# Fitting a Minibinder to a Bacterial CHY-Type Domain

A leucine on a loop near the N-terminus marked the binding site on this target, a bacterial CHY-type domain-containing protein. Beside it lay a helix bearing further hydrophobic side chains, with polar residues around the rim. The binder was a helical protein of 69 residues.

Target sequence: MTSQINGLLVDDQSRCQHYHSPLDIVALKCFECQKYYACYQCHDILEKHSFRAYPCQLKQDKVLICGVCRHEMTIEEYQDVEACPNCHSAFNPACSKHYDIYFEK

Starting design: GPSPAQRAARRRFERLLDAWFRAPDDDAARERAVEFYKNHQNMSLRLQRRLIRAHELWKRIMRARGLLQ

Predicted starting complex, target first:
Amino acid sequence: MTSQINGLLVDDQSRCQHYHSPLDIVALKCFECQKYYACYQCHDILEKHSFRAYPCQLKQDKVLICGVCRHEMTIEEYQDVEACPNCHSAFNPACSKHYDIYFEK
Amino acid sequence: GPSPAQRAARRRFERLLDAWFRAPDDDAARERAVEFYKNHQNMSLRLQRRLIRAHELWKRIMRARGLLQ
Repeated sequence: MTSQINGLLVDDQSRCQHYHSPLDIVALKCFECQKYYACYQCHDILEKHSFRAYPCQLKQDKVLICGVCRHEMTIEEYQDVEACPNCHSAFNPACSKHYDIYFEK
Repeated sequence: GPSPAQRAARRRFERLLDAWFRAPDDDAARERAVEFYKNHQNMSLRLQRRLIRAHELWKRIMRARGLLQ
């Protein structure tokens, strides 16, 4: 099963117009849509509802996907690492600034 | 290069964006453009930028009217 990453101006590694640094390679799942988006801003253009933060209590759900290798992660797996555990591509440490948009405690 | 069907889809998308820019606050025009994009992937980068700009204008109008945060 190949998970699709949705967005606008999205490259092969899940970087979009809003977040296009070499380290912006992680896509995130909207809790309402159950689909992966390159960023919440892309989601909010494409959908009628605002991006829904994923509840951290759903610890078994895959919520993040590496744009480089398509490895899926739970919230806890993602927060425990600075790089993809499968392909070792580095993640952007500044993404914690947006945790309240993506994850619900 | 794009196929004839892809070129036709791009021209249709451009017309939908033009209609939305002529009526930036029209939710039906926005919905038609966005739904077309969602169903016809492989739009040119230029047209995708136009979609983003139209949405930004729509958002500014809605915020000015108190209809968005």

All structures and binding changes described here came from computation, and none was measured at the bench.

The binder's helix 2 rested mainly on target Leu46, and its helix 3 on target Leu8, Leu9 and Ile45. Each trial edited the working design, meaning the best so far, and was compared with it. Every edit refers to a binder position.

## The contact faces of helices 2 and 3

Trial 1 paired R49N with I52E. Binder Arg49 had grazed target Leu9 and Gln17, while Ile52 had packed on target Leu8 and Leu9. The predicted call was no real difference, and the starting design stayed. Asn49 hydrogen-bonded to target Gln17, and Glu52 bonded to target His18 and lay against Ile45. New polar contacts may have offset the lost leucine packing.

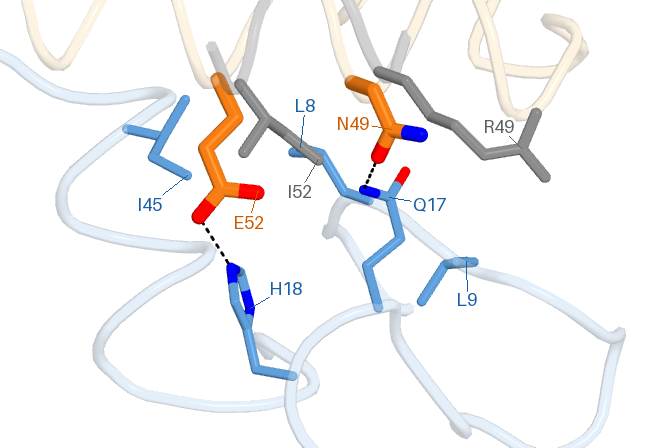
I52E and R49N near target Leu8, Leu9, Gln17, His18 and Ile45, with old side chains gray, new ones orange and target residues blue. Dashes in these pictures mark polar contacts in a single prediction; some don't hold up in repeat predictions, and the text doesn't count them.

Trial 2 combined R49E and I52Y with K38I. Binder Lys38 had packed on target Leu46, hydrogen-bonded to its backbone and formed a salt bridge with target Glu47. Predicted binding trailed that of the working design, and no reliable pose emerged. Isoleucine could supply neither of lysine's polar interactions, one possible cause among the three edits.

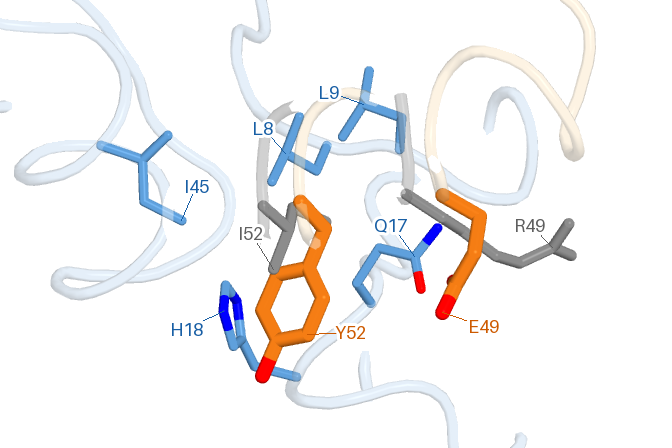
I52Y and R49E near target Leu8, Leu9, Gln17 and His18.

Trial 3 made Y37F, K38P and Q48N. Besides Lys38, it replaced binder Tyr37, which had packed on target Leu8 and Leu46 and bonded to the Gly7 backbone, and binder Gln48, which had packed on target Leu8 and Leu9 and bonded to the Leu9 backbone. These edits made a poorer predicted binder, with an uncertain placement. Proline may have distorted helix 2, and asparagine may have been too short to reach the target.

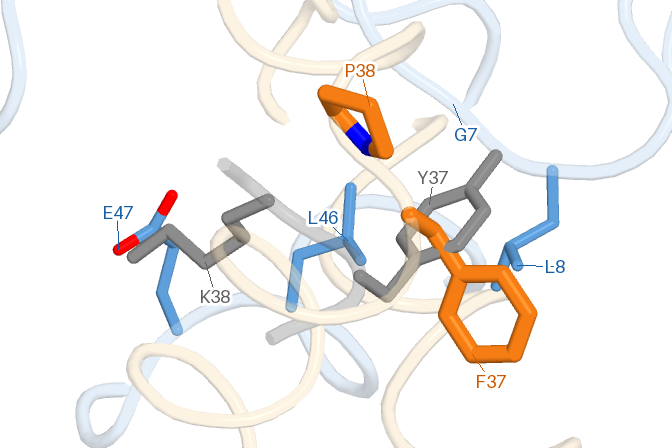
Y37F and K38P, overlaid on the earlier pose, near target Gly7, Leu8, Leu46 and Glu47.

Trial 4 introduced V34E, Q41N and L45A. Binder Val34 had touched target Leu46, binder Gln41 had bonded to target Gln4, and binder Leu45 had packed on target Leu9. With these edits, the binder was expected to underperform the working design. Its position was unresolved, but a charge against Leu46 and reduced packing on Leu9 were both plausible costs.

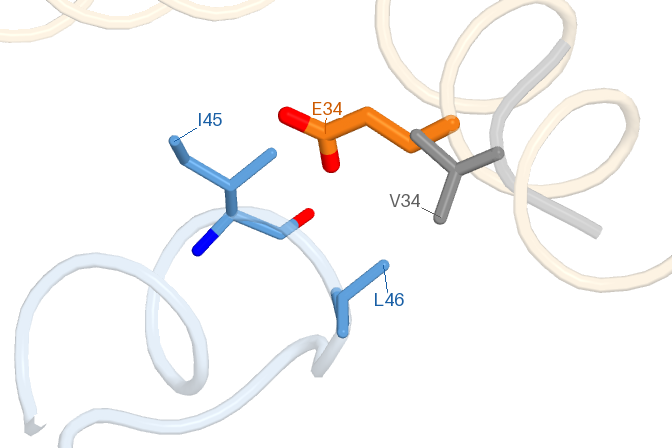
V34E beside target Ile45 and Leu46.

Trial 5 evaluated Q48W and R49Y, replacing the binder's glutamine at the target Leu9 backbone and the lightly engaged arginine next to it. This variant was predicted to bind more weakly, and it found no dependable pose. Two large rings may have fitted poorly where glutamine had reached the loop.

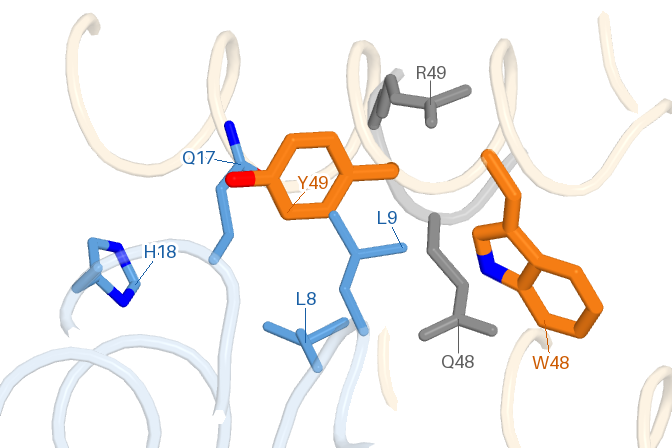
R49Y and Q48W, overlaid on the earlier pose, near target Leu8, Leu9, Gln17 and His18.

## Around target Leu8 and Leu46

Trial 6 made E31G, V34I and Y37F. Binder Glu31 had formed a salt bridge with target Lys48, and Val34 and Tyr37 had shared target Leu46. The computed verdict was about the same, so the starting design remained. Gly31 made no lasting contact, Ile34 still touched target Leu46, and Phe37 covered both Leu8 and Leu46. Here the salt bridge and the tyrosine's hydrogen bond appeared dispensable while the packing survived.

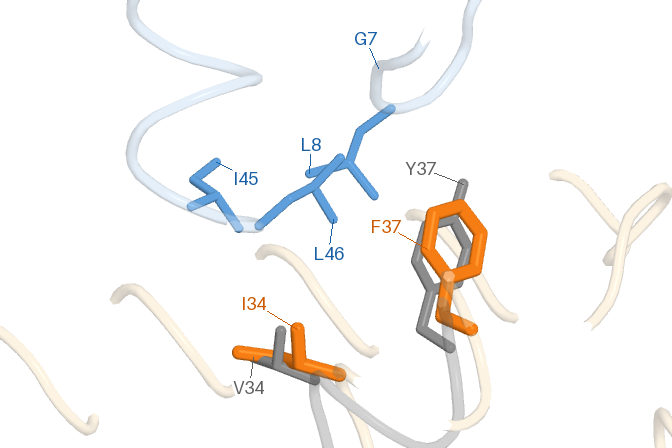
Y37F and V34I near target Gly7, Leu8, Ile45 and Leu46.

Trial 7 joined Y37L with L51M. Binder Tyr37 had spanned target Leu8 and Leu46, whereas Leu51 had touched only Leu8. Predicted binding surpassed that of the working design, and both edits were carried forward. Leu37 kept the leucine contacts, and Met51 reached target Ile45 as well as Leu8. Binder Gln48 and the backbone of binder Leu45 also gained hydrogen bonds to target Gln17. Methionine's flexible reach may have helped fill the hydrophobic patch, though neither edit was tested alone.

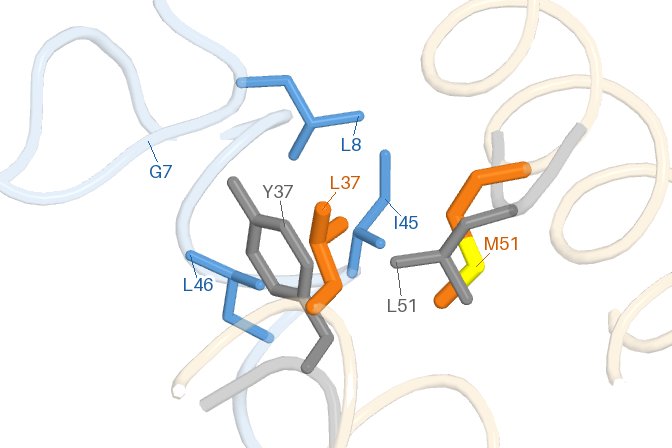
Y37L and L51M near target Gly7, Leu8, Ile45 and Leu46.

Trial 8 made V34A, F36H and L37Y. Binder Val34 and Leu37 had both packed on target Leu46, Leu37 had also met Leu8, and Phe36 had no steady target contact. The edits made a far better predicted binder, which became the working design.

Ala34 still touched target Leu46, while His36 stayed out of the interface. The restored Tyr37 packed on target Gly7, Leu8 and Leu46 and regained its bond to the Gly7 backbone. Elsewhere, binder Arg30 bonded to the backbone of target Asp44, and binder His55 packed against that residue. A smaller side chain at 34 may have let the helices settle closer, but the credit belonged to the edits together.

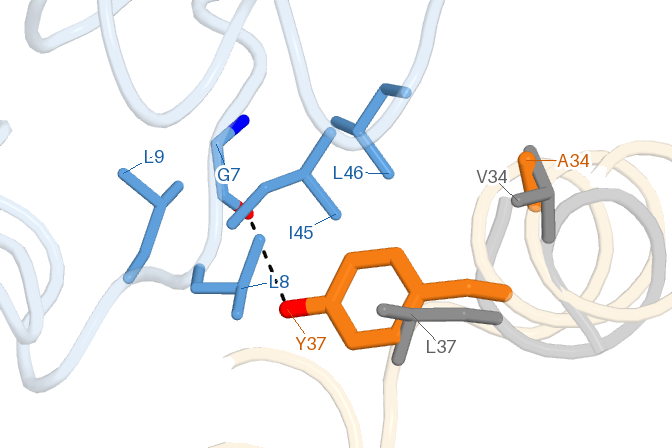
L37Y and V34A near target Gly7, Leu8, Leu9 and Leu46.

Trial 9 brought in E31I, Y37S and R49Y. Binder Glu31 had rested on target Lys48, Tyr37 had covered the central leucines, and Arg49 had brushed target Gln17. With these edits, the binder was expected to fall far short of the working design. No credible pose formed. Serine kept a hydroxyl but probably lacked the bulk to bridge target Leu8 and Leu46.

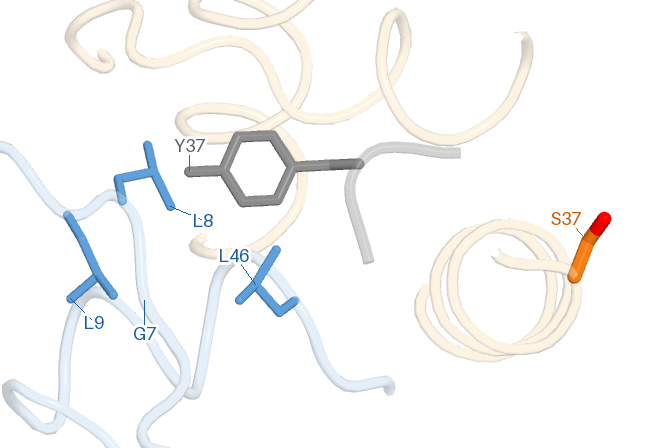
Y37S, overlaid on the earlier pose, near target Gly7, Leu8, Leu9 and Leu46.

Trial 10 evaluated A34E and Y37N, at two binder positions that had packed on target Leu46. This variant was predicted to bind far more weakly and could not be placed with confidence. Both new side chains were polar, and burying them against leucine would probably have cost water contacts with little in return.

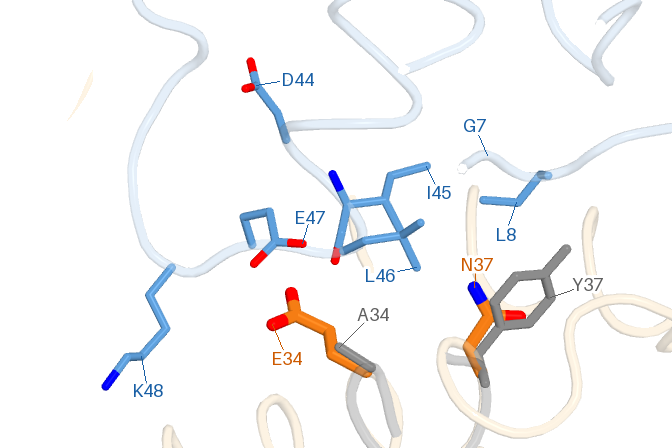
Y37N and A34E, overlaid on the earlier pose, near target Gly7, Leu8, Asp44, Leu46 and Glu47.

## From target Glu47 to the Gln17 edge

Trial 11 made K38F, L45Y and M51L. Binder Lys38 had held target Leu46 and Glu47, Leu45 had touched target Val10 and Gln17, and Met51 had covered target Leu8 and Ile45. The predicted call was far worse. Phe38 turned toward target Asn6 and Lys35, and the binder's Arg30 and His55 lost their contacts with target Asp44. Tyr45 and Leu51 kept their predecessors' partners, which made the loss of lysine the likeliest explanation, though an unproven one.

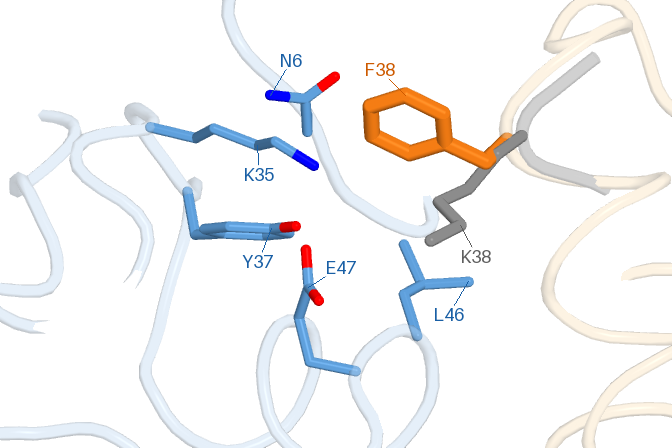
K38F near target Asn6, Lys35, Tyr37, Leu46 and Glu47.

Trial 12 combined D18N, H40N and I52V. Binder Asp18 and His40 had made no regular target contact, while Ile52 had packed on target Leu8 and Gln17. Predicted binding exceeded that of the working design, and all three edits were kept. Neither asparagine engaged the target, and Val52 touched only Gln17. The contacts did not explain the gain.

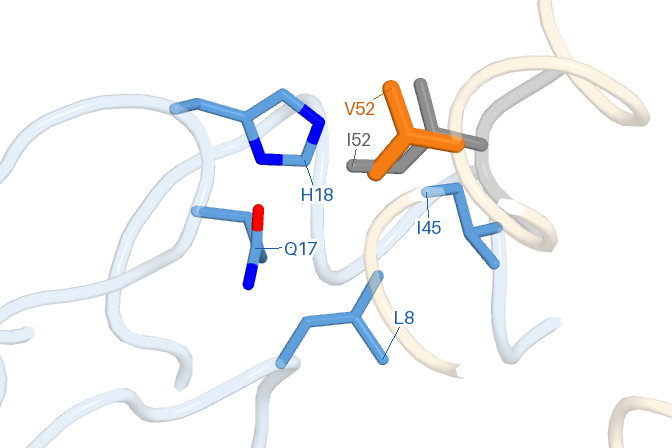
I52V near target Leu8, Gln17, His18 and Ile45.

Trial 13 made Q48L, R49L and H55R. Binder Gln48 had packed on target Leu8 and bonded to Gln17 and the Leu9 backbone, and Arg49 had skimmed Gln17. Binder His55 had packed on target Asp44 and Ile45 and bonded to the Asp44 backbone. The result was a much poorer predicted binder with no settled pose. Leucine could not replace glutamine's hydrogen bonds, and arginine may have fitted less well than the compact histidine ring.

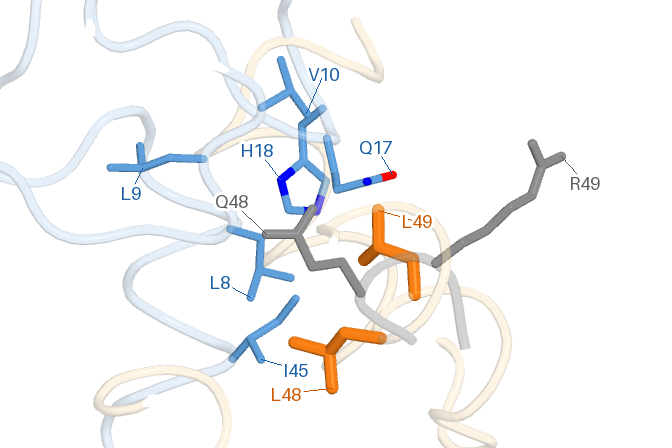
Q48L and R49L, overlaid on the earlier pose, near target Leu8, Leu9, Val10 and Gln17.

Trial 14 tested Q48L again, now with A34I and V52L. Binder Gln48 had bonded to the target's loops, Ala34 had touched target Leu46, and Val52 had touched target Gln17. This set was expected to leave the binder well behind the working design. Leu48 kept the packing but lost the hydrogen bonds, Ile34 stayed on target Leu46, and Leu52 moved to target Leu8. Binder Met51 lost its contact with target Ile45, as did His55 with Asp44. New polar contacts from binder Glu31, Tyr37 and Gln41 did not compensate, suggesting that the glutamine's bonds or the close fit of the smaller side chains mattered more.

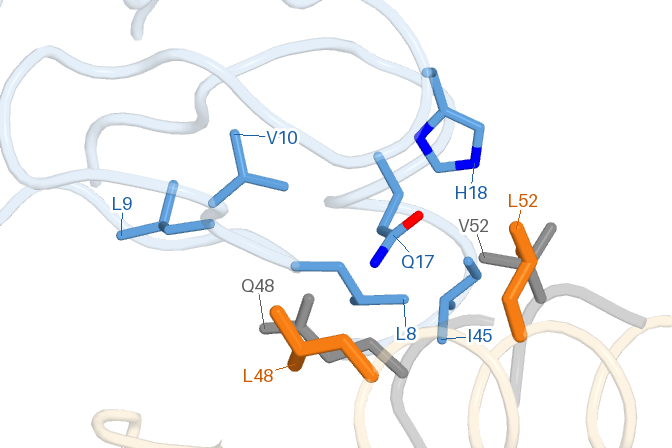
Q48L and V52L near target Leu8, Leu9, Gln17 and Ile45.

Trial 15 evaluated Y37L, K38W and K59S. Binder Tyr37 and Lys38 had bonded to the target backbone at Gly7 and Leu46, respectively, and Lys59 had only grazed target Gln41. The variant was predicted to bind much more weakly. Leu37 still packed on both leucines, and Trp38 spread across target Asn6, Lys35, Tyr37 and Leu46. The backbone bonds and the salt bridge to target Glu47 were gone, binder Ala34 left Leu46, and Ser59 made no stable contact. Because Leu37 had been accommodated in trial 7, suspicion fell more on the loss of Lys38.

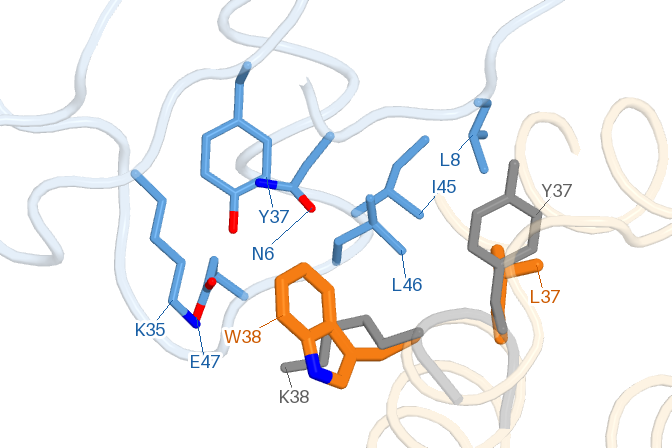
K38W and Y37L near target Asn6, Leu8, Lys35, Leu46 and Glu47.

## The rim of the site

Trial 16 paired L45H with K59S. Binder Leu45 had packed on target Val10, and Lys59 had lain at the fringe by target Gln41. The computed verdict was far worse. Ser59 again made no steady contact. His45 packed on target Leu9, as did binder Gln48 and Arg49, and Gln48 lost its hold on target Leu8 and Gln17. Histidine may have shifted helix 3 along the loop, although a cost from K59S could not be excluded.

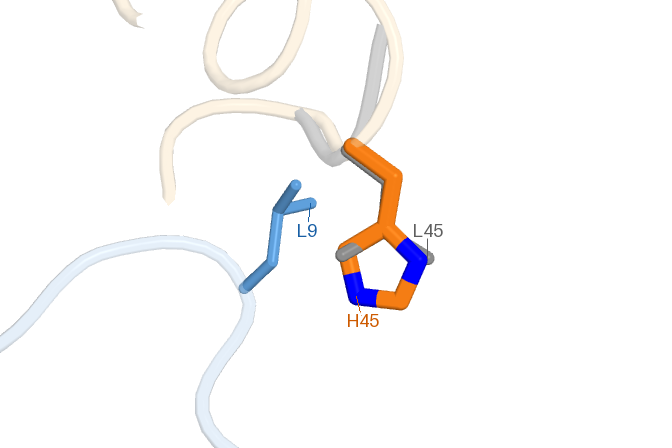
L45H beside target Leu9, with the earlier binder overlaid on the new pose.

Trial 17 made R30W, A34F and Y37I. Binder Arg30 had bonded to the backbones of target Asp44 and Glu47, while Ala34 and Tyr37 had packed on target Leu46. Predicted binding fell far below that of the working design. The binder adopted a different pose, in which none of the new residues kept a steady target contact. The added rings may have crowded helix 2 off its site.

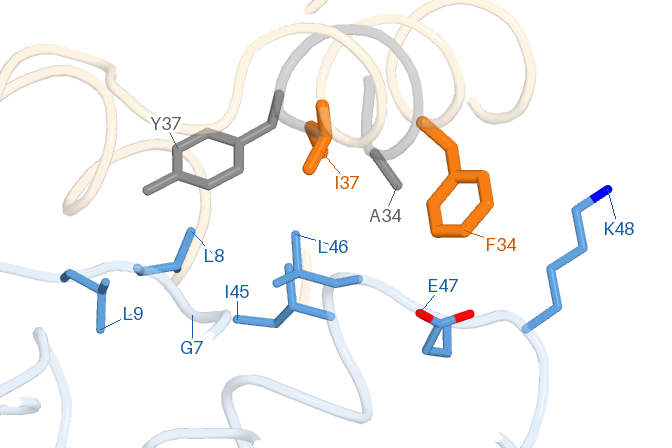
Y37I and A34F near target Gly7, Leu8, Ile45, Leu46 and Glu47.

Trial 18 introduced E31R, Q41E and R49M. Binder Glu31 had rested on target Lys48, while Gln41 and Arg49 had lightly touched target Gln4 and Gln17, respectively. These edits made a far poorer predicted binder, without a trustworthy pose. Arg31 may have repelled target Lys48, but the modest original contacts did not fully explain so large a loss.

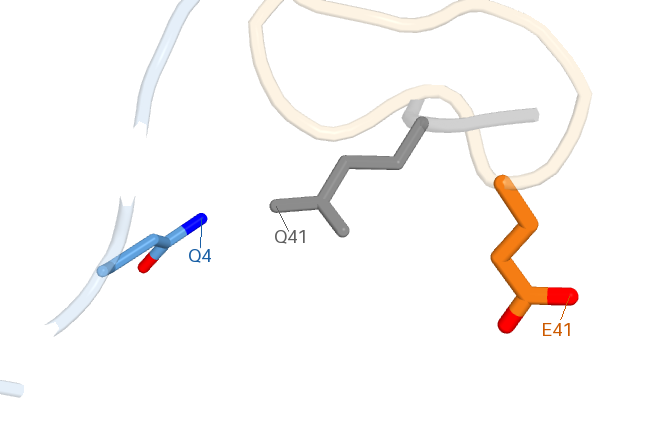
Q41E, overlaid on the earlier pose, beside target Gln4.

## The assembled interface

The best design overall came from trial 12. It differed from the start by D18N, V34A, F36H, H40N, L51M and I52V, and it was predicted to bind far better, with a confidently modelled interface.

Final design: GPSPAQRAARRRFERLLNAWFRAPDDDAARERAAEHYKNNQNMSLRLQRRMVRAHELWKRIMRARGLLQ

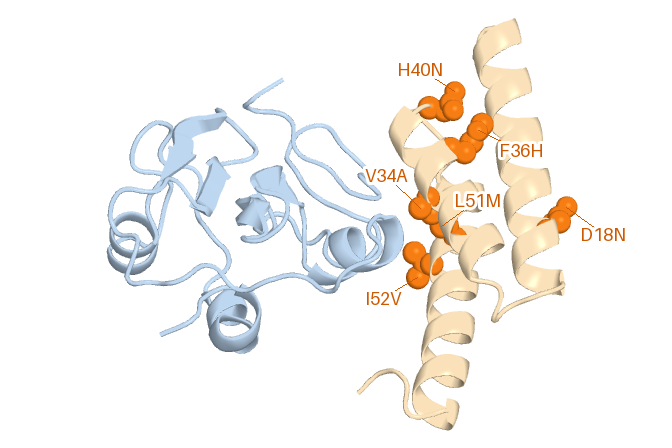
The final complex, with the target pale blue, the binder pale orange and the side chains that differ from the start as orange spheres.

The predictions favored a hydrophobic center over target Leu8, Ile45 and Leu46. Binder position 37 needed a substantial side chain to span the two leucines. Phenylalanine and leucine could serve, but the best design used tyrosine, which also bonded to the target Gly7 backbone. Around it lay a small alanine at 34, a flexible methionine at 51, and leucine at 45 and valine at 52 against the target's loops.

The predictions also favored polar anchors around that center. Binder Lys38 engaged target Glu47 and the Leu46 backbone, Gln48 bonded to target Gln17 and the Leu9 backbone, and Arg30 and His55 reached the target Asp44 backbone. Every variant that replaced one of these, or Leu45, fared worse, though always alongside other edits. On that evidence, the choices to avoid were small polar residues at 37, glutamate or a large ring at 34, and extra hydrophobic bulk in place of the hydrogen-bonding side chains at 38 and 48.